# Nanobody substitutions against a DUF3284 domain-containing protein from Companilactobacillus

Target sequence: MKYTYKMKASQEAVYQALMREQLHYFQQFIPGLKKLRPRVEINKKLQTKQSKKSVDTTIKVSEIKQPELYIQEADSSNGHIVQTFNIVKTGETCELVYSEDMYTIKGGAKRSYGLLTPLYKYSFNSACKKRGIYLDKVALERFTKSESKI

Starting nanobody, numbered sequentially like the target: QVQLQESGGGLVQAGGSLRLSCATSTHLFELYDMAWFRQAPGKEREFVAVLSWDGDRTDYANSVKNRFTISRDNAKNTVYLQMNSLKPEDTAVYYCAADTFGPSPGLLIEFTNWGQGTQVTVSS

Predicted complex (target, then binder):
Amino acid sequence: MKYTYKMKASQEAVYQALMREQLHYFQQFIPGLKKLRPRVEINKKLQTKQSKKSVDTTIKVSEIKQPELYIQEADSSNGHIVQTFNIVKTGETCELVYSEDMYTIKGGAKRSYGLLTPLYKYSFNSACKKRGIYLDKVALERFTKSESKI
Amino acid sequence: QVQLQESGGGLVQAGGSLRLSCATSTHLFELYDMAWFRQAPGKEREFVAVLSWDGDRTDYANSVKNRFTISRDNAKNTVYLQMNSLKPEDTAVYYCAADTFGPSPGLLIEFTNWGQGTQVTVSS
């Protein structure tokens, strides 16, 4: 599944905002971590939106290509998910293209979202929109030069 | 970190009503999915209600549908739980929770920020 958010901030500012937020998240589990890099991983219990059951999940950074790409993967007994953050430059601004690809297991068959999870598609779009708004605000506030002129 | 503080708990007769409040410390409150959970003595913590950041989606545990209403006031950075037609089975510590912007996939919810809880006691 895929969602595109049109940013007001530049590609580099959005990249820096994304790395800041992801680093802060991983630092809760690895306090001494100074920079995200491929193969950094954490293990945690996550709950699904549709059930009250927790599932043991491994989250791993798979690829970083500044300023355009961040990939992470989640593994659990429920399957394997590849999360792709692609920051596409569009003149002075950019678009965040977020996608999730779900597999039965790591290296297994790809699963279809469209026919089996209509509620998931709606929830996916809502979650992607709020993340886009949040990252754009951080990018503009912390990683975009502003002019202090009257 | 978002800090969450519940209030409004107490003792109430069966059939009565209470409104819980949860104040938050973030200027980005309007972007948080907010939830209520509860834990009765000797039981696991259970989901009660969730309200999406944009207000378009709510969900409730079957045991509280049509009796409880979750709402939010973004100007006050506060989420509420209106509890009507209370039953002794609703007796629990009620917790406010907020989601994170972390790397969780869209089907996985991660509530990393929790309040201290407020006691609700429903007498028969």
């Amino acid at each position: 599944m895929k969602y595109t958010y049109k940013m007001k901030a530049s590609q580099e500012a959005v990249y820096q905002a994304l790395m800041r937020e992801q680093l802060h998240y991983f630092q809760q589990f690895i306090p001494g971590l100074k920079k995200l890099r491929p193969r950094v991983e954490i293990n945690k219990k996550l709950q699904t939106k549709q059930s009250k059951k927790s599932v043991d999940t491994t989250i791993k950074v798979s690829e970083i290509k500044q300023p355009e790409l961040y990939i992470q993967e989640a593994d659990s007994s429920n399957g394997h998910i590849v999360q792709t953050f692609n920051i596409v430059k569009t003149g002075e601004t950019c678009e965040l293209v977020y996608s999730e690809d779900m597999y039965t297991i790591k290296g297994g068959a790809k699963r279809s979202y469209g026919l089996l999870t209509p509620l998931y598609k709606y929830s996916f779009n809502s979650a992607c929109k709020k993340r886009g708004i949040y990252l754009d605000k951080v990018a503009l506030e912390r990683f975009t030069k502003s002019e202090s002129k009257i | 970190q978002v800090q969450l503080q519940e209030s409004g708990g107490g003792l109430v007769q069966a059939g009565g009503s209470l409104r819980l409040s949860c104040a938050t410390s973030t200027h980005l409150f309007e972007l948080y999915d907010m939830a209520w959970f509860r834990q009765a003595p000797g039981k696991e913590r259970e989901f009660v209600a969730v309200l999406s950041w944009d207000g378009d989606r709510t969900d409730y545990a079957n045991s509280v549908k049509n009796r409880f209403t979750i709402s939010r006031d973004n100007a006050k950075n506060t989420v509420y739980l209106q509890m009507n037609s209370l039953k002794p089975e609703d007796t629990a510590v009620y917790y406010c929770a907020a989601d994170t912007f972390g790397p969780s996939p869209g089907l996985l919810i991660e509530f990393t920020n929790w309040g201290q809880g407020t006691q609700v006691t429903v007498s028969s």

All structures and changes in binding described here came from computation, not from experiment.

## Contacts across the three CDRs

The first variant, D33E/P103Y, altered Asp33 in CDR1, which formed a salt bridge with target Lys130, and Pro103 in CDR3, which lay against target Tyr25 and Gln72. Predicted affinity was essentially unchanged, and the starting design remained the running best. Glu33 lost the bridge and Tyr103 lost target Gln72, but new contacts, including a bridge from binder Glu30 to target Lys137, may have compensated.

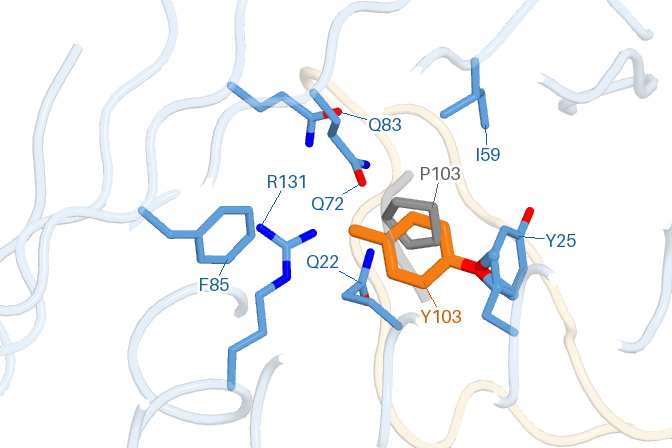
P103Y near target Tyr25, Gln72 and Gln83, with the old side chain gray, the new one orange and target residues blue. In every panel, a dashed line is a polar contact in that particular model; a bond that most other predictions lack is treated as absent in the text.

W53D/G106R replaced Trp53 in CDR2, which hydrogen-bonded to target Ser126 and covered Lys129, Lys130 and Ile133, and Gly106 in CDR3, whose backbone bonded to target Lys49 and Glu100. The variant was predicted to bind far worse. It could not be placed reliably on the target; lost aromatic packing and crowding within CDR3 were both plausible causes.

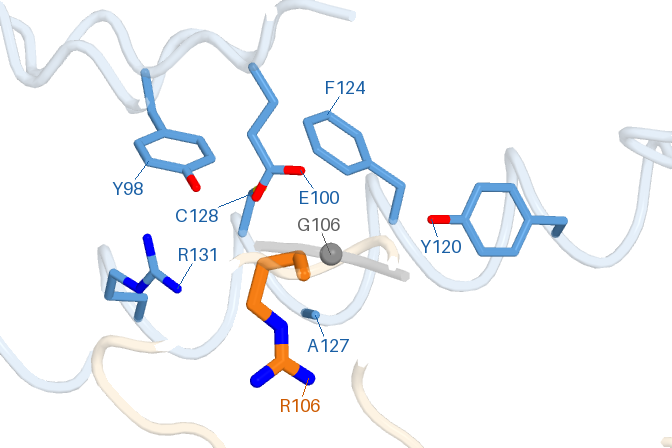
G106R near target Tyr98, Glu100 and Phe124.

In L31F/L107R, the original Leu31 of CDR1 touched target Ile133, Tyr134 and Lys137, while Leu107 of CDR3 touched target Tyr120 and paired with the Lys49 backbone. Predicted affinity fell. Phe31 exchanged target Tyr134 for Lys130, and Arg107 lost the backbone pairing and approached target Arg111, which probably repelled it.

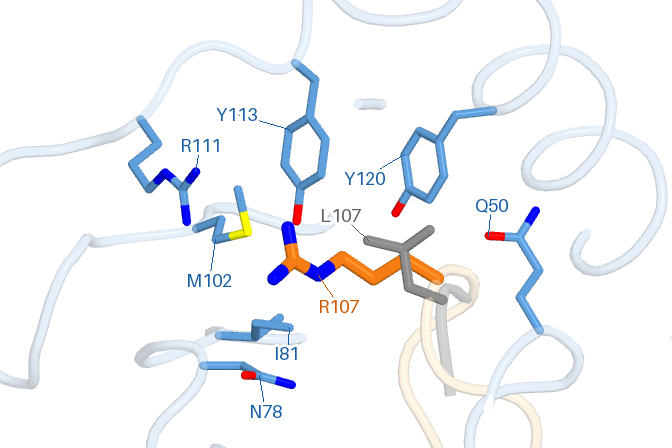
L107R near target Ile81, Met102, Arg111 and Tyr120.

W53H/L107I changed the tryptophan lying along the target's Lys130 helix and the leucine beside target Tyr120. This variant was predicted to bind worse. In a shifted pose, His53 retained only target Lys130, and Ile107 left target Lys49 for Glu100, Phe124 and their neighbours. Either the smaller ring or the displaced loop could have been responsible.

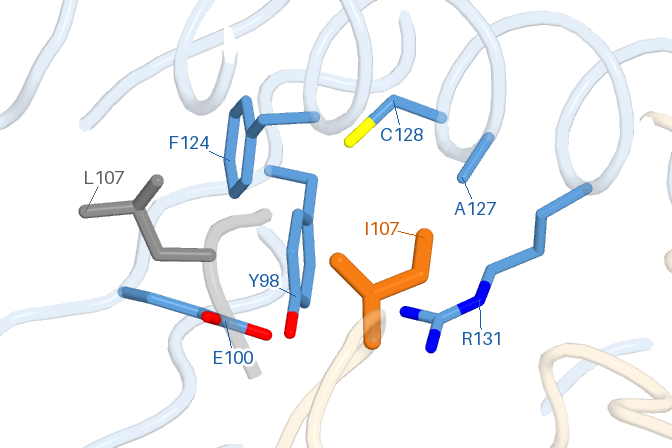
L107I near target Glu100, Phe124 and Arg131, with the old binder overlaid on the new pose.

## CDR3 and the neighbouring CDR1

D99W/T112D affected both ends of CDR3, where Asp99 formed a salt bridge with target Lys130 and Thr112 had no persistent partner. Predicted affinity fell steeply, and the starting design was retained. No dependable pose emerged, although tryptophan could not have preserved the charge pair.

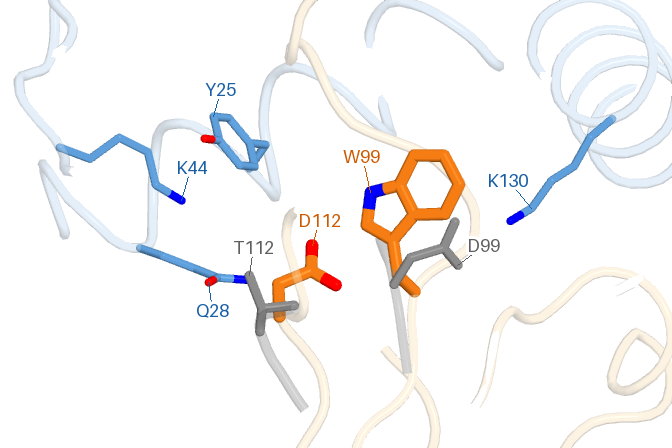
D99W/T112D with target Tyr25, Lys44 and Lys130.

P105A/I109Y replaced two CDR3 residues: Pro105, which rested on target Ala74, Ile81 and Gln83, and Ile109, which touched target Lys49 and paired with the Gln47 backbone. The variant was predicted to bind better and became the running best. Ala105 met target Tyr98, while Tyr109 kept the earlier contacts and added packing against target Gln47. Binder Phe101 also gained target Glu21 and Arg131. Release of the proline's constraint, the broader aromatic surface, or both may have helped.

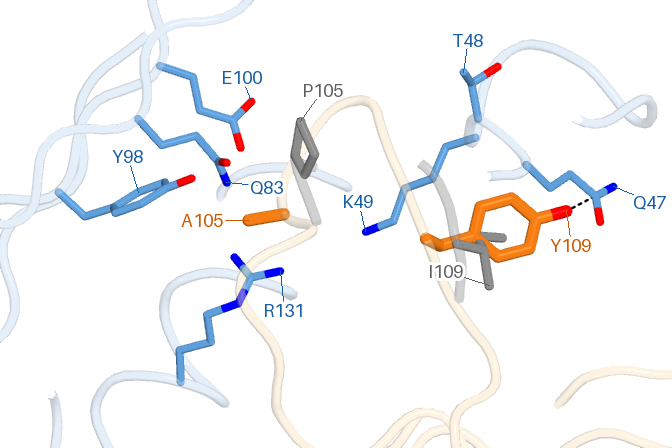
P105A/I109Y with target Gln47, Lys49 and Tyr98.

On this background, D33T/L108R altered the aspartate bridged to target Lys130 and a CDR3 leucine touching target Thr48. A large fall in predicted affinity followed. Arg108 still touched that threonine, but the pose shifted and Thr33 only grazed target Lys49 and Lys130. Added positive charge probably suited this lysine-rich surface poorly, since loss of the bridge had been tolerated in D33E/P103Y.

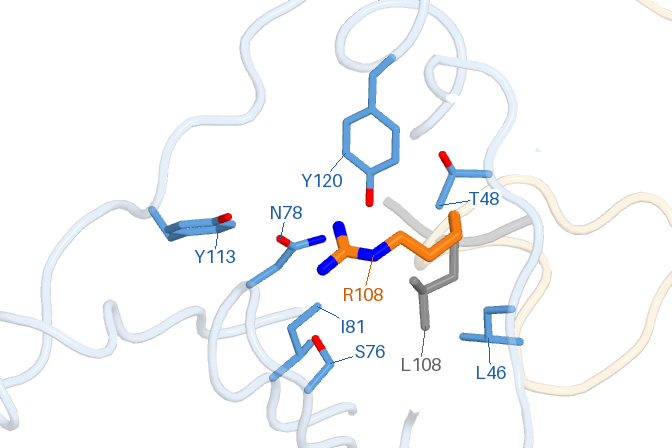
L108R near target Leu46, Thr48 and Ile81.

L31K changed only the CDR1 leucine seated on target Ile133 and Tyr134. The nanobody was predicted to bind far worse. No reliable complex was obtained, but a charged side chain was presumably a poor match for a hydrophobic patch flanked by target lysines.

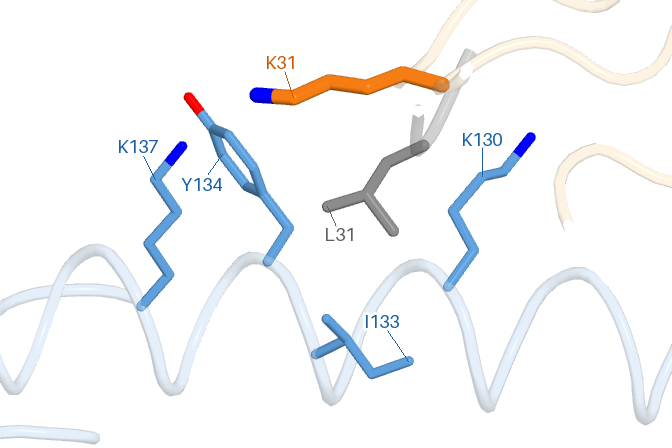
L31K near target Lys130, Ile133, Tyr134 and Lys137.

T100I replaced a CDR3 threonine whose contact was a backbone hydrogen bond to target Lys130. Predicted affinity rose, and the substitution joined the running best. Ile100 lay against target Lys130 and Tyr134, suggesting that a larger, nonpolar side chain better covered the lysine's aliphatic stem and the aromatic ring. Further along the loop, Gly102 gained a backbone bond to target Gln83.

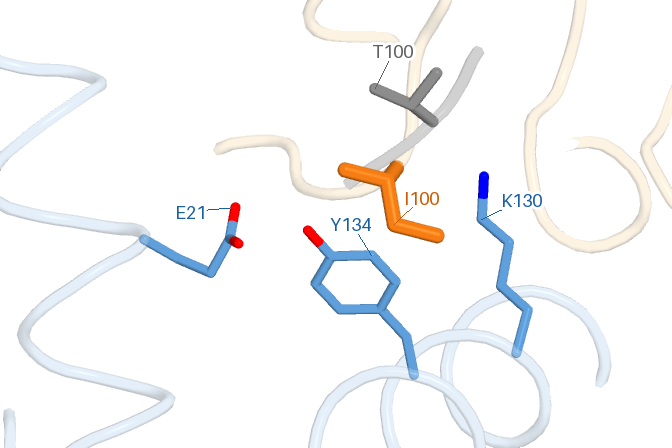
T100I near target Glu21, Lys130 and Tyr134.

## The surface around target Tyr134 and Gln83

Y32M/F101Y altered Tyr32 in CDR1, which touched target Tyr134, and Phe101 in CDR3, which sat among target Glu21, Arg131, Tyr134 and Leu135. The pair lowered predicted affinity. Met32 made no lasting contact, and Tyr101 lost target Glu21. The cost may have come from removing the CDR1 ring or from introducing a hydroxyl into a partly nonpolar pocket.

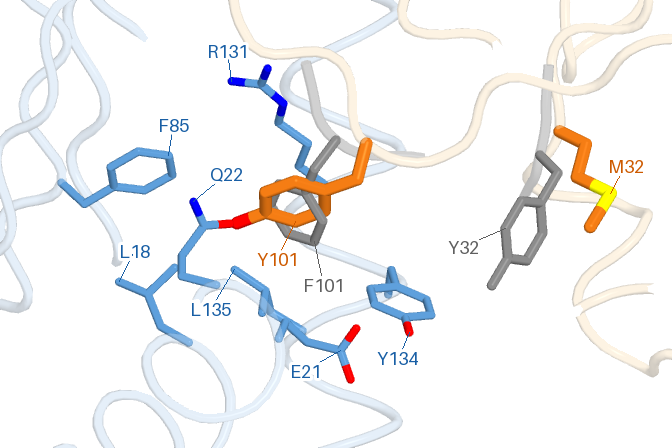
Y32M/F101Y with target Glu21, Arg131, Tyr134 and Leu135.

L31G/P103Q substituted the leucine on target Ile133 and Tyr134 and the proline that now rested on target Leu46 and Ile59. The result was predicted to bind much worse. Gln103 hydrogen-bonded to target Gln22 and Gln72, whereas Gly31 scarcely reached the target. The new polar contacts apparently did not repay the hydrophobic packing lost at both sites.

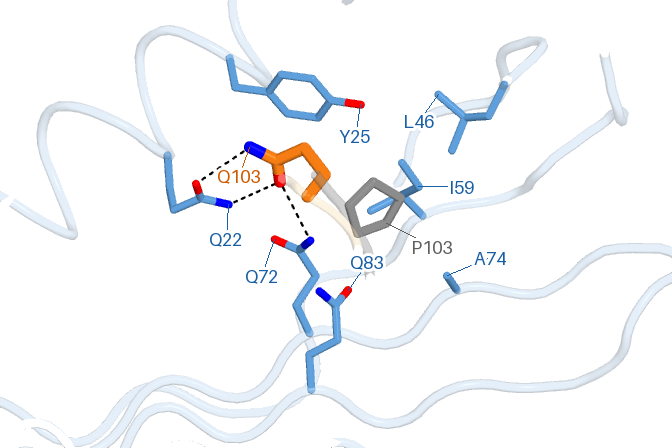
P103Q near target Gln22, Tyr25 and Gln72.

I100T/A105V reverted the isoleucine covering target Lys130 and Tyr134 and enlarged Ala105, which touched target Tyr98 and Phe124 and made backbone bonds to target Lys49 and Glu100. Predicted affinity fell sharply. The pose moved, Thr100 had no stable contact, and Val105 merely brushed target Gln72 and Gln83. The reversion probably contributed, and branched valine may also have fitted poorly.

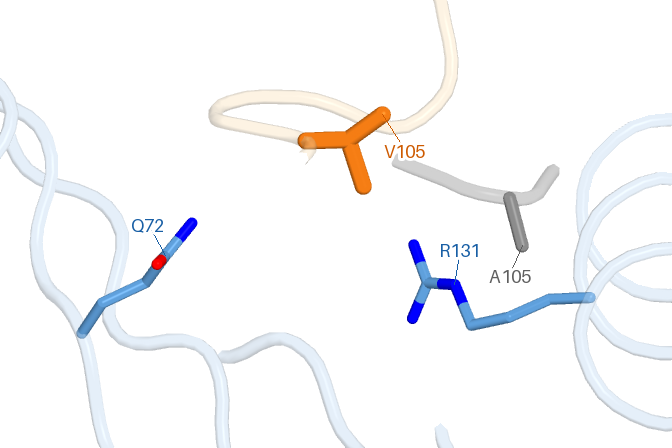
A105V near target Gln72 and Arg131, with the old binder overlaid on the new pose.

F101S exchanged the ring held among target Glu21, Arg131, Tyr134 and Leu135 for a small polar group. This variant was predicted to bind far worse. Ser101 made only glancing contact with target Lys130 and Arg131, and binder Ile100, Gly102 and Pro103 all lost contacts. The ring therefore seemed both to fill the pocket and to position the loop.

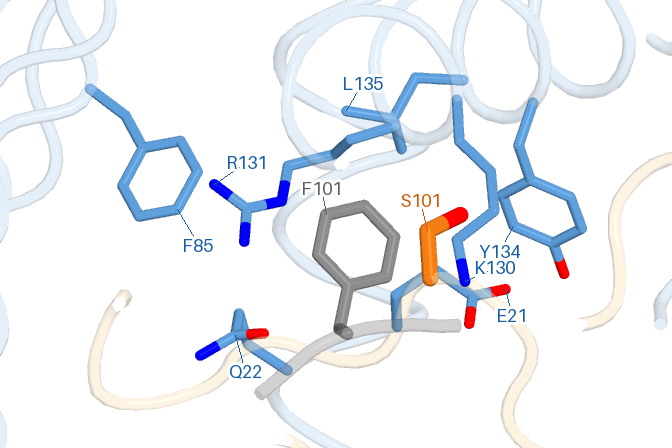
F101S near target Glu21, Arg131, Tyr134 and Leu135.

## The end of CDR3 and the target's Lys44–Thr48 strand

I100T/Y109I reverted Ile100, on target Lys130 and Tyr134, together with Tyr109, on target Gln47 and Lys49. Predicted affinity fell by a large margin. Thr100 again lacked a steady partner, while Ile109 kept the backbone pairing with target Gln47 but packed against Thr48 and Lys49. Reduced side-chain coverage at either site was a plausible cause.

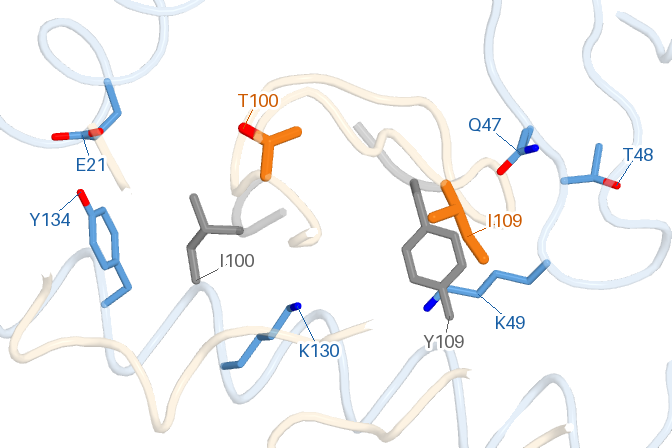
I100T/Y109I with target Gln47, Lys49, Lys130 and Tyr134.

F101E/Y109T replaced the phenylalanine beside target Arg131 and Leu135 and the tyrosine on target Gln47. The variant was predicted to bind worse. The nanobody shifted, with Glu101 hydrogen-bonding to target His24 and Thr109 pairing with the backbone of target Lys49. Lost aromatic packing was the likely cost, but the contacts did not clearly explain why it was smaller than for F101S.

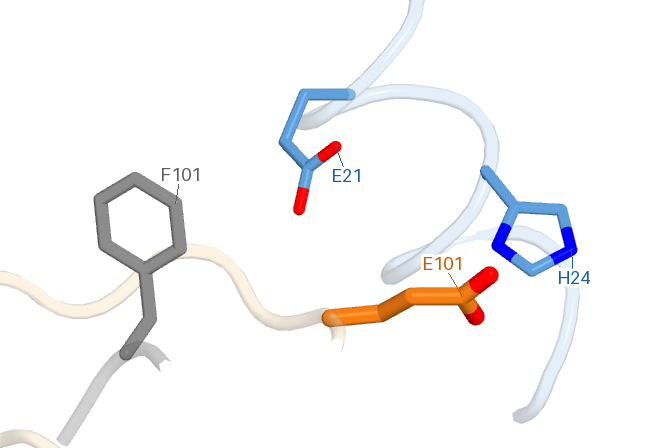
F101E near target Glu21 and His24, with the old binder overlaid on the new pose.

E110D/T112G shortened Glu110, which hydrogen-bonded to target Tyr25 and formed a salt bridge with Lys44, and Thr112, which by now also touched target Tyr25. Predicted affinity rose, making this the running best. Asp110 kept both polar interactions and added packing against target Lys44 and Leu46, while Gly112 hardly met the target. The shorter acid may have drawn the loop closer, or glycine may have eased its conformation.

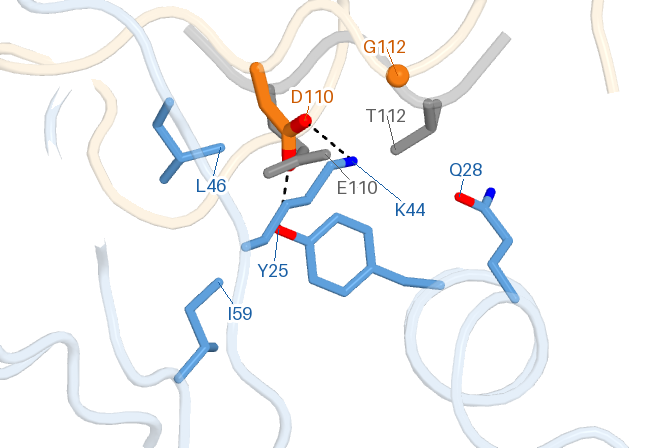
E110D/T112G with target Tyr25, Lys44 and Leu46.

## The complete interface

The best design overall carried T100I/P105A/I109Y/E110D/T112G, all in CDR3. It was predicted to bind far better than the starting nanobody, and its interface was modelled with confidence.

Final sequence: QVQLQESGGGLVQAGGSLRLSCATSTHLFELYDMAWFRQAPGKEREFVAVLSWDGDRTDYANSVKNRFTISRDNAKNTVYLQMNSLKPEDTAVYYCAADIFGPSAGLLYDFGNWGQGTQVTVSS

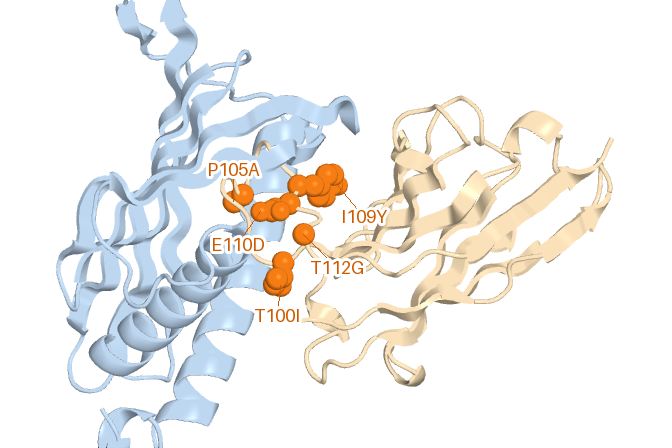
The final complex, with the target pale blue, the binder pale orange and side chains that differ from the start as orange spheres.

Along the target's Lys130 helix, the predictions favored hydrophobic binder residues at Leu31, Ile100 and Phe101, each supported by a single substitution. Paired substitutions suggested, less directly, keeping the large ring of Trp53 and the acids Asp33 and Asp99. Further along CDR3, the favored combination was proline at 103, small residues at 105 and 106, leucines at 107 and 108, tyrosine at 109, and aspartate at 110 with glycine at 112, preserving backbone pairing with target Gln47 and Lys49. The predictions argued against adding positive charge at binder positions 31 or 106–108, trading hydrophobic packing for polar contacts, and replacing the phenyl ring at 101.